The target was a YCII-related domain-containing protein from Devosiaceae.

Target sequence: MKFLTMVKTLNPEVARQPPQALMQAIVQLGMEAGARMTETGGMSLAGTVSTRQGQLLTDGPFAEAKEMVGGYAIYELDSDAEIVRWTERFVELHRKHWPEWDGEVTILHLQQFNMAG

Starting nanobody (VHH), numbered sequentially rather than by an antibody scheme: EVQVVESGGGLVQPGGSLRLSCAASGFTWYFVLNRVGWYRQAPGNQHERVAIIQSDVSTDYPDSVKGRFTISRDNAKNTGYLQMNSLKSEDTAVYYCATTLRGWYGASVEWWGQGTQVTVSS

Predicted structure:
């Protein structure tokens, strides 16, 4: 089963700079996940394209990344219980190393199309 | 756990050479190091950057060491190297290796070694 997790900081005016201890612990957790975590990285806002009352609205693309929004990970796991456990461990690292952080992790199932045919 | 350990320091005469190694243990291969850097600190001074090598192997040096020092990396061994030639007394310092990986939240994560002493004297 394939999952996407996305992390969001809810209090960015307070939790502005993640401590090094947290960042090192996140990397260590990812290495412990090993082959289960197939991709991970940061995210930044590049722009939006939308329609509103039939009008195309474009904001961006931004020439430079203005702000990293958070981060993401893609996991290959056997159950929903496993992704919840990995995600709880990730959030607990924030409680331990960055107690002023308010945040949430969204967990999404990824349902792949049959591209072969 | 990730650890960074420098080696190869020592006492050398002016004009001599040393090769420093920076062994980064505990990484898995899919966490790519963004860069390896060498820094030095002489007594009473702040840290000075002396060499950077990026993941794309591009390098950067300050004028004080350019042409004399060469940074390199062996990604299969998670090891960086600093070849120091034509050493001068002003190169005497504790040399530190740092490895950095661009992480979540737009922040870089850094691991630093404990340092290796290089002494250049006659």

All structures and outcomes below came from computational prediction, and none was measured in an experiment.

## Trial 1: W111L

W111, in the binder's CDR3 loop, rested against Q24 and V27 on a target helix. With leucine in its place, the variant ranked far lower than the starting design, which served as the reference. No reliable binding pose was found, suggesting that a small aliphatic side chain could not replace the broad indole ring.

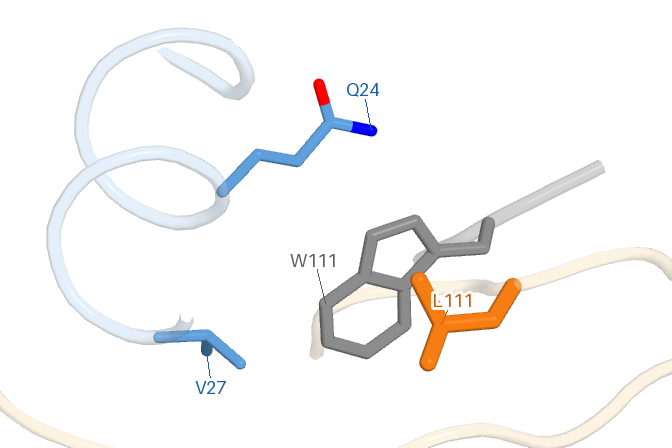
W111L beside target Q24 and V27, with the old side chain in gray, the new one in orange and target residues in blue. Dashes in these pictures mark polar contacts in a single prediction; the discussion ignores those that don't recur across predictions.

## Trial 2: R102Y

Tyrosine replaced R102, a CDR3 residue with no consistent target contact. The calculation strongly disfavored the mutation, and the binder's placement became uncertain. The contacts did not explain this loss, although the arginine may have helped to shape the loop.

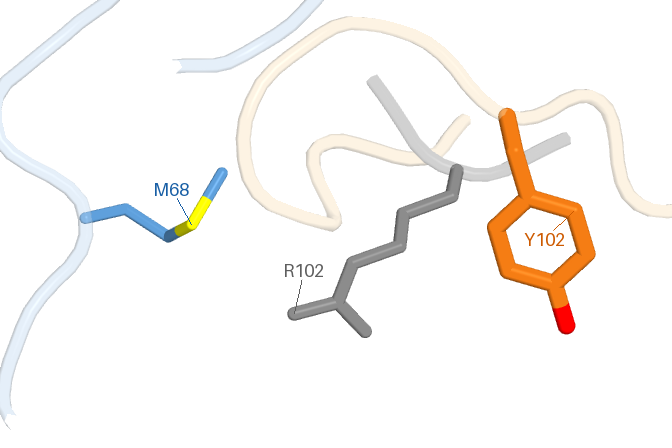
R102Y, overlaid on the reference pose, near target M68.

## Trial 3: V109L

Binder V109, which sat against M23, Q24 and V27 of the target helix, was lengthened to leucine. The variant was predicted to bind far more weakly and had no well-defined pose. Both residues are hydrophobic, so shape was the likely cause: leucine is longer and branches farther from the backbone.

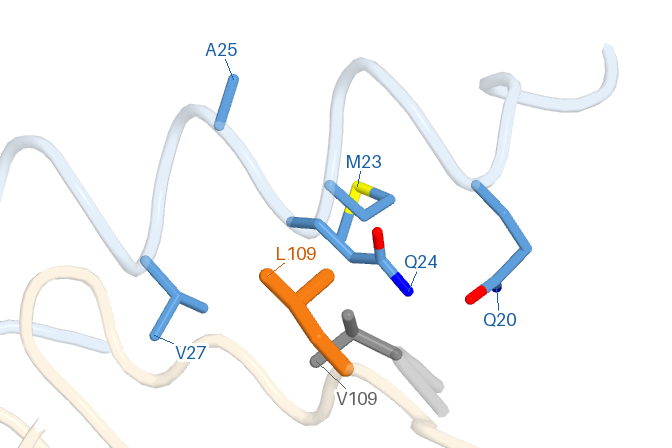
V109L on the reference pose, with target Q20, M23, Q24, A25 and V27.

## Trial 4: E110L

E110 in CDR3 formed hydrogen bonds through its backbone to target Q20 and Q24. Its mutation to leucine was far inferior by the score, and the complex could not be modelled with confidence. Leucine offers the same backbone groups, so the side chain probably mattered indirectly, through its polarity or its influence on the loop.

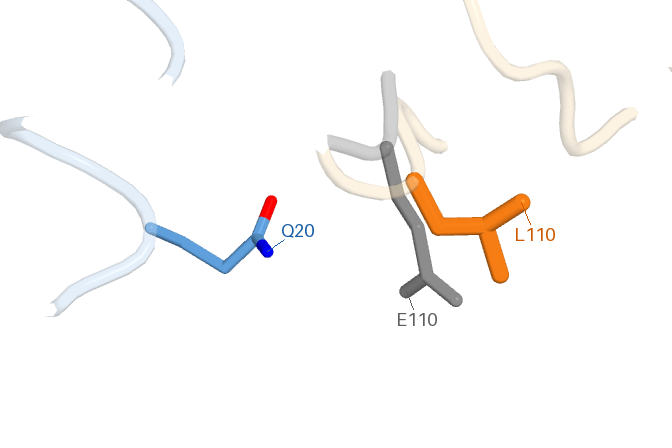
E110L on the reference pose, beside target Q20.

## Trial 5: G106V

Valine was introduced at G106, a CDR3 position without a steady partner on the target. This was predicted to weaken binding greatly, and no dependable pose emerged. Glycine tolerates tight spaces and unusual backbone angles, either of which might have excluded valine.

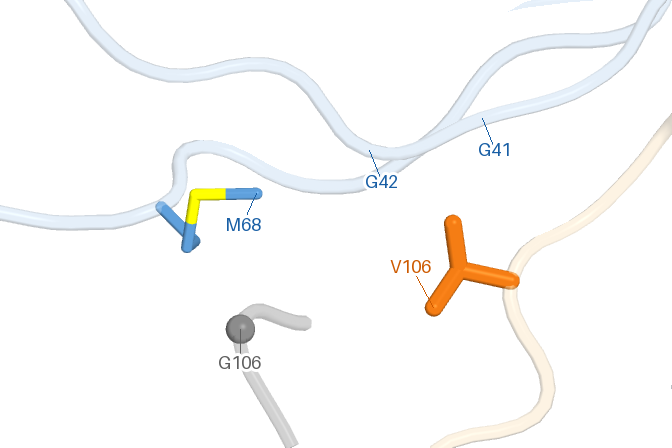
G106V on the reference pose, near target G41, G42 and M68.

## Trial 6: W111Y

Binder W111 was changed to tyrosine, offering a different aromatic ring to target Q24 and V27. The variant ranked far below the reference and could not be placed reliably. Together with the leucine result, this suggested that neither hydrophobicity nor aromaticity alone was sufficient.

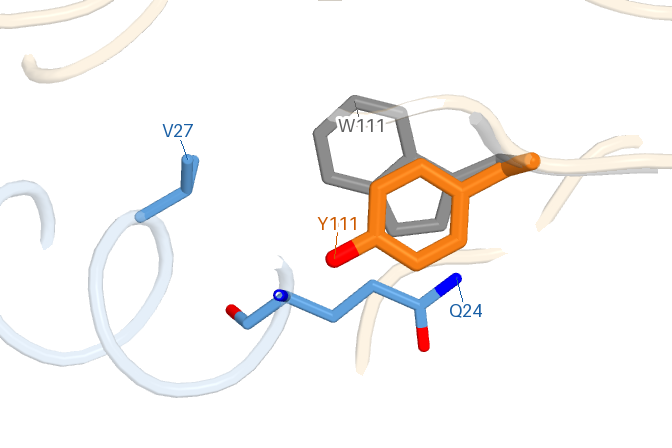
W111Y on the reference pose, beside target Q24 and V27.

## Trial 7: W111H

Histidine, which like tryptophan carries a ring NH, replaced binder W111 opposite target Q24 and V27. It was heavily disfavored by the calculation, leaving the pose unresolved. Leucine, tyrosine and histidine are all smaller than tryptophan, so the full surface of the indole appeared to be needed.

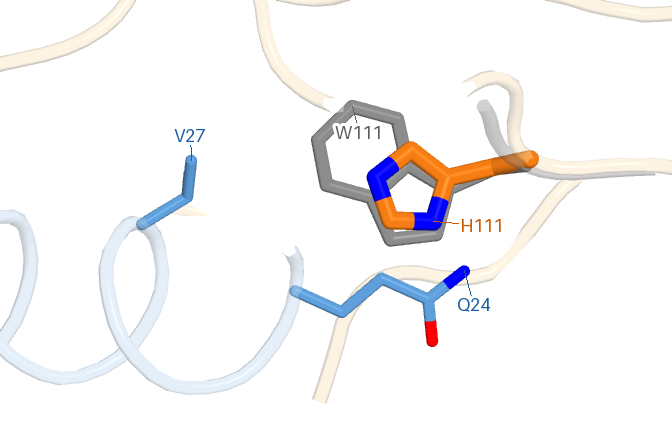
W111H on the reference pose, with target Q24 and V27.

## Trial 8: W104I

Isoleucine replaced W104 of CDR3. The tryptophan lay against target strand residues V7, G71, Y72 and A73 and helix residue F90, and it hydrogen-bonded to target T40 and the G41 backbone. The variant was predicted to bind much more weakly, with no trustworthy pose. Isoleucine has neither a flat ring nor a polar side-chain group, and probably could not sustain these interactions.

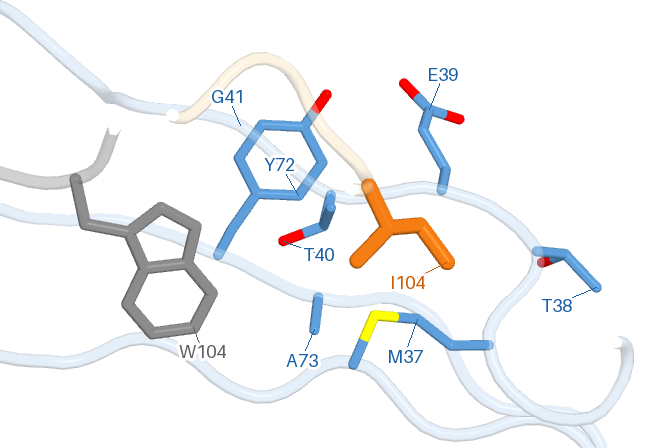
W104I on the reference pose, among target residues including T40, G41, Y72 and A73.

## Trial 9: N34F

In the binder's CDR1, N34 made no regular contact with the target and was mutated to phenylalanine. The variant was predicted to bind more tightly and replaced the starting design as the reference.

The new ring met target V27. Elsewhere, binder V2, F27 and Y30 gained contacts with target Q28, M31 and G30, respectively. A hydrophobic ring plausibly suited this helix face better than a short amide and helped neighboring binder residues settle against it.

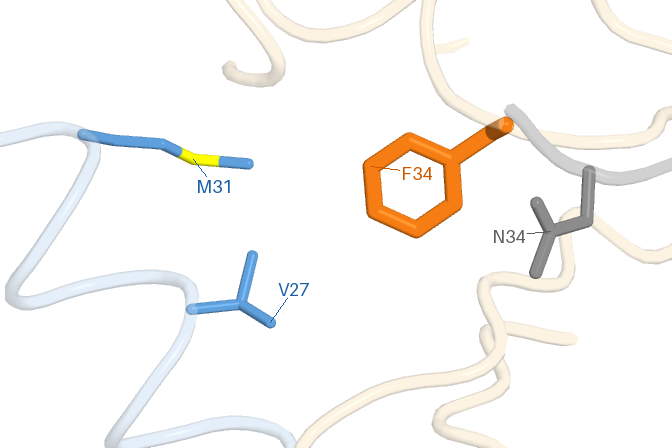
N34F with target V27 and M31.

## Trial 10: Y105S

Binder Y105 touched target V7, P18, G70 and W98, hydrogen-bonded to H94, and formed a backbone-to-backbone hydrogen bond with G70. Shortening it to serine gave a design far inferior by the score to the N34F reference, without a credible pose. Serine kept a hydroxyl, but presumably lacked the reach and packing surface of the ring.

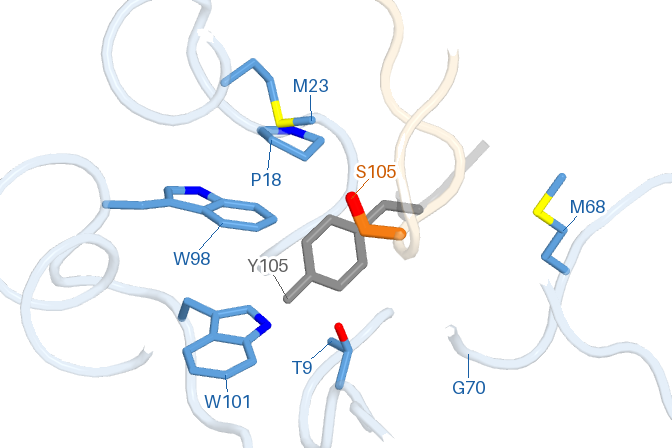
Y105S among target residues including P18, G70, W98 and W101.

## Trial 11: G106L

Binder G106, which only grazed target M68 in this reference, was changed to leucine. The variant ranked far lower, and its binding mode was uncertain. As with valine, the added bulk may have crowded the interface or disturbed a bend that required glycine.

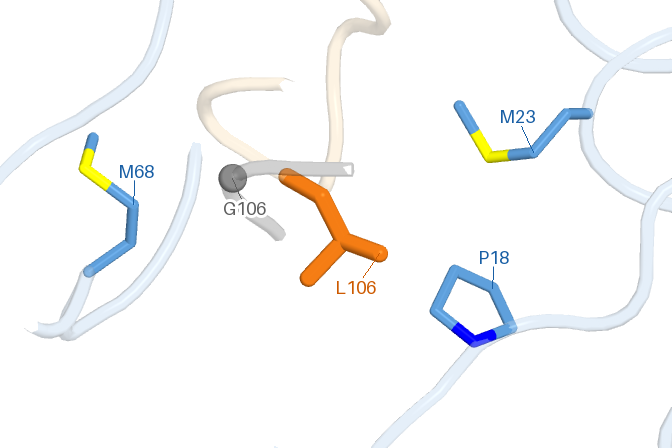
G106L near target P18, M23 and M68.

## Trial 12: W104Y

Tyrosine replaced binder W104, which contacted target V7, G41, G71, Y72, A73 and F90 and hydrogen-bonded to T40 and the G41 backbone. The calculation favored the mutation, making N34F+W104Y the reference.

Y104 kept most of this packing and the bond to T40, gained target I26 and lost A73. Its backbone partner on the target switched from G41 to Y72, while binder F27 lost contact with target M31. Given the isoleucine result, the site seemed to need an aromatic ring able to hydrogen-bond, with tyrosine perhaps placing its polar group better.

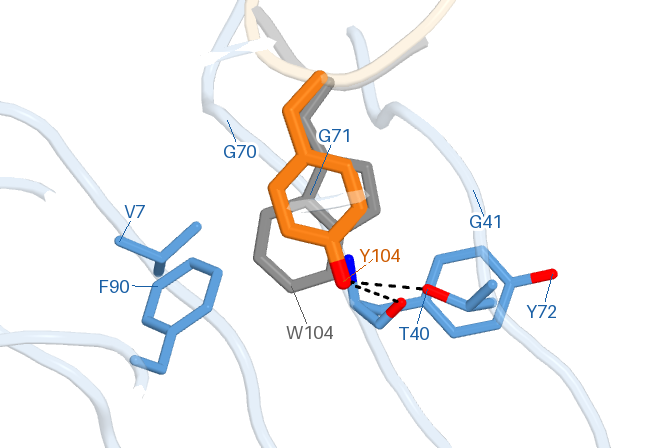
W104Y surrounded by target V7, T40, G41, G70, G71, Y72 and F90.

## Trial 13: Q54T

Q54 in CDR2, which had no stable contact with the target, was mutated to threonine. Predicted binding was essentially unchanged, and the mutation was not kept. Threonine also stayed clear of the target, which probably explained the tolerance. Binder V2 lost its contact with target Q28 at no evident cost.

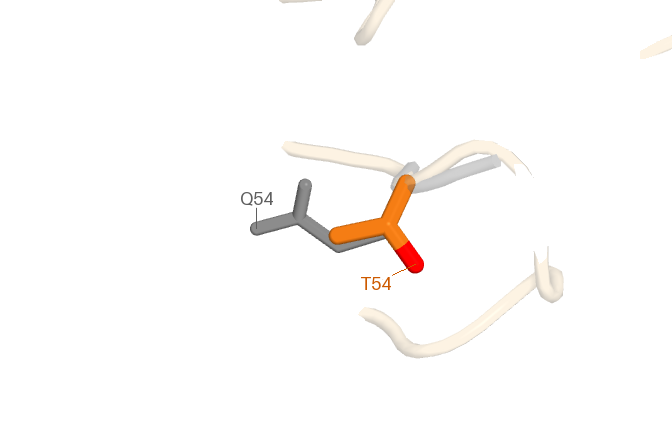
Q54T, with no target residue near enough to be shown.

## Trial 14: E110D

Binder E110, whose backbone bonded to target Q20 and Q24, was shortened to aspartate with its charge preserved. This was predicted to weaken binding, so glutamate was retained.

The backbone bonds persisted, while binder F27 regained target M31 and binder Y30 lost a contact with target V27. These shifts offered no clear explanation. The loss was milder than with leucine, suggesting that both charge and side-chain length mattered.

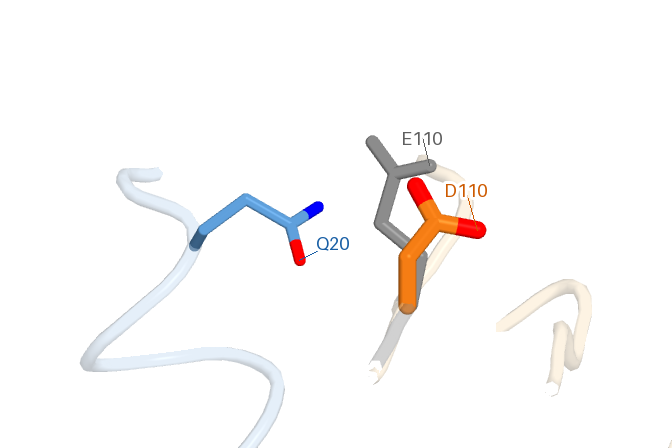
E110D beside target Q20.

## Trial 15: W29R

Arginine replaced W29, a CDR1 residue that did not consistently reach the target. The variant was superior by the score, and W29R+N34F+W104Y became the reference.

R29 only brushed G34 and A35 in a target loop. Binder F34 gained target M31, binder Y30 lost target V27 and G30, and binder Y104 no longer packed against target Y72, although it still bonded to that backbone. The contacts did not clearly account for the gain. A flexible, charged residue may simply have suited the interface rim better than a bulky ring.

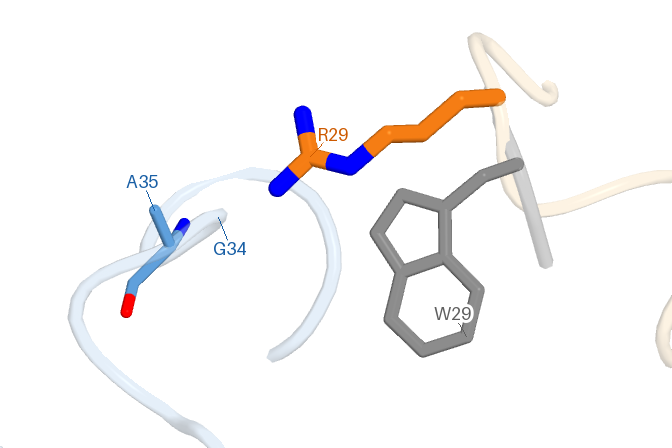
W29R near target G34 and A35.

## Trial 16: S108E

S108 in CDR3, hydrogen-bonded through its backbone to target Q20, was changed to glutamate. The variant ranked about level with the reference and was not carried forward. E108 made the same bond, consistent with a position where the main chain did the work.

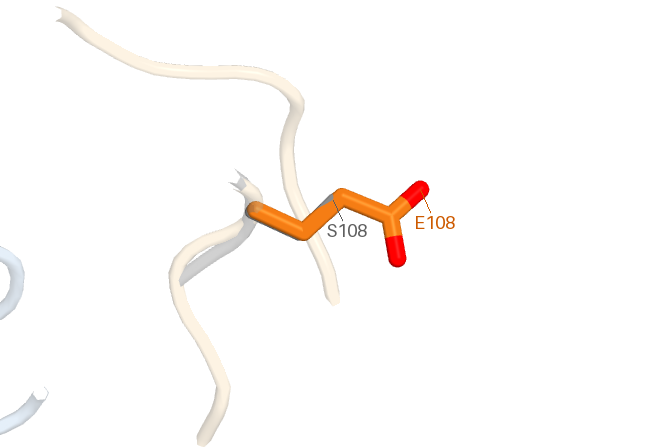
S108E, with no target residue close enough to be drawn.

## Trial 17: F34K

Binder F34, now resting on target M31, was mutated to lysine. The variant was predicted to bind more weakly, and phenylalanine stayed.

K34 found no lasting contact. Binder F31 picked up target M31, but binder Y30 lost that residue, and binder V2 and W111 both lost target Q28. Like the original asparagine, lysine was probably too polar for this hydrophobic patch.

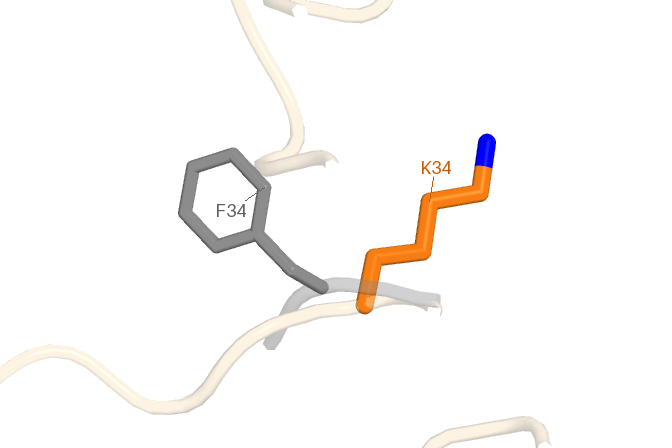
F34K, with the reference binder overlaid on the new pose and no target residue near enough to draw.

## Trial 18: V109L

Leucine was again substituted for binder V109, which still touched target M23, Q24 and V27, this time in the W29R+N34F+W104Y background. The calculation strongly disfavored it, and no convincing pose was obtained. The repeated result suggested a local shape constraint that the mutations elsewhere had not relaxed.

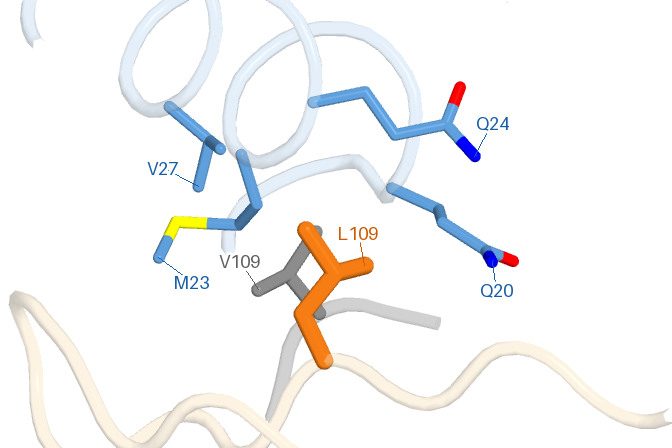
V109L with target Q20, M23, Q24 and V27.

## What the predictions favored

The best design overall was W29R+N34F+W104Y. It ranked far higher than the start, and its interface was predicted with moderate confidence.

Final sequence: EVQVVESGGGLVQPGGSLRLSCAASGFTRYFVLFRVGWYRQAPGNQHERVAIIQSDVSTDYPDSVKGRFTISRDNAKNTGYLQMNSLKSEDTAVYYCATTLRGYYGASVEWWGQGTQVTVSS

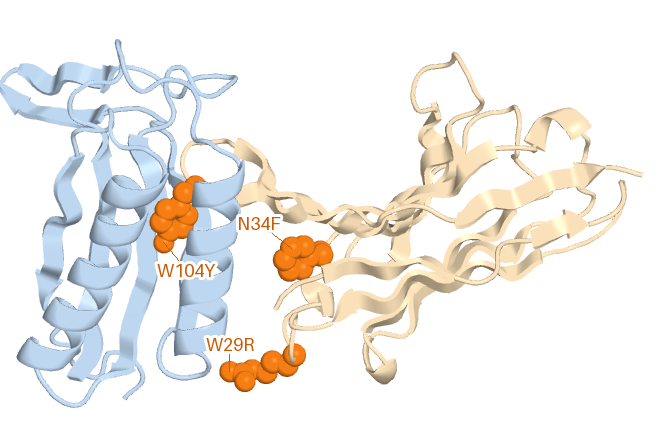
The whole final complex, with the target in pale blue, the binder in pale orange and the W29R, N34F and W104Y side chains as orange spheres.

CDR3 carried most of the modelled interface. Against the target's strands, the predictions favored aromatic residues able to hydrogen-bond: tyrosine over tryptophan at binder position 104, reaching target T40, and tyrosine at 105, reaching target H94. Along the target helix bearing Q24 and V27, they favored a compact valine at binder position 109 and a full tryptophan at 111. Binder positions 108 and 110 both bonded through the backbone, but 108 accepted serine or glutamate, whereas 110 preferred glutamate even to aspartate.

In CDR1, the predictions favored a hydrophobic ring at 34, facing target V27 or M31, and arginine over tryptophan at the peripheral position 29. The binder changes to avoid were polar residues at 34, loss of the rings at 104 or 105, smaller side chains at 111, added bulk at 106 or 109, and leucine at 110. Tyrosine in place of R102 was also strongly disfavored, even though that arginine made no steady contact with the target.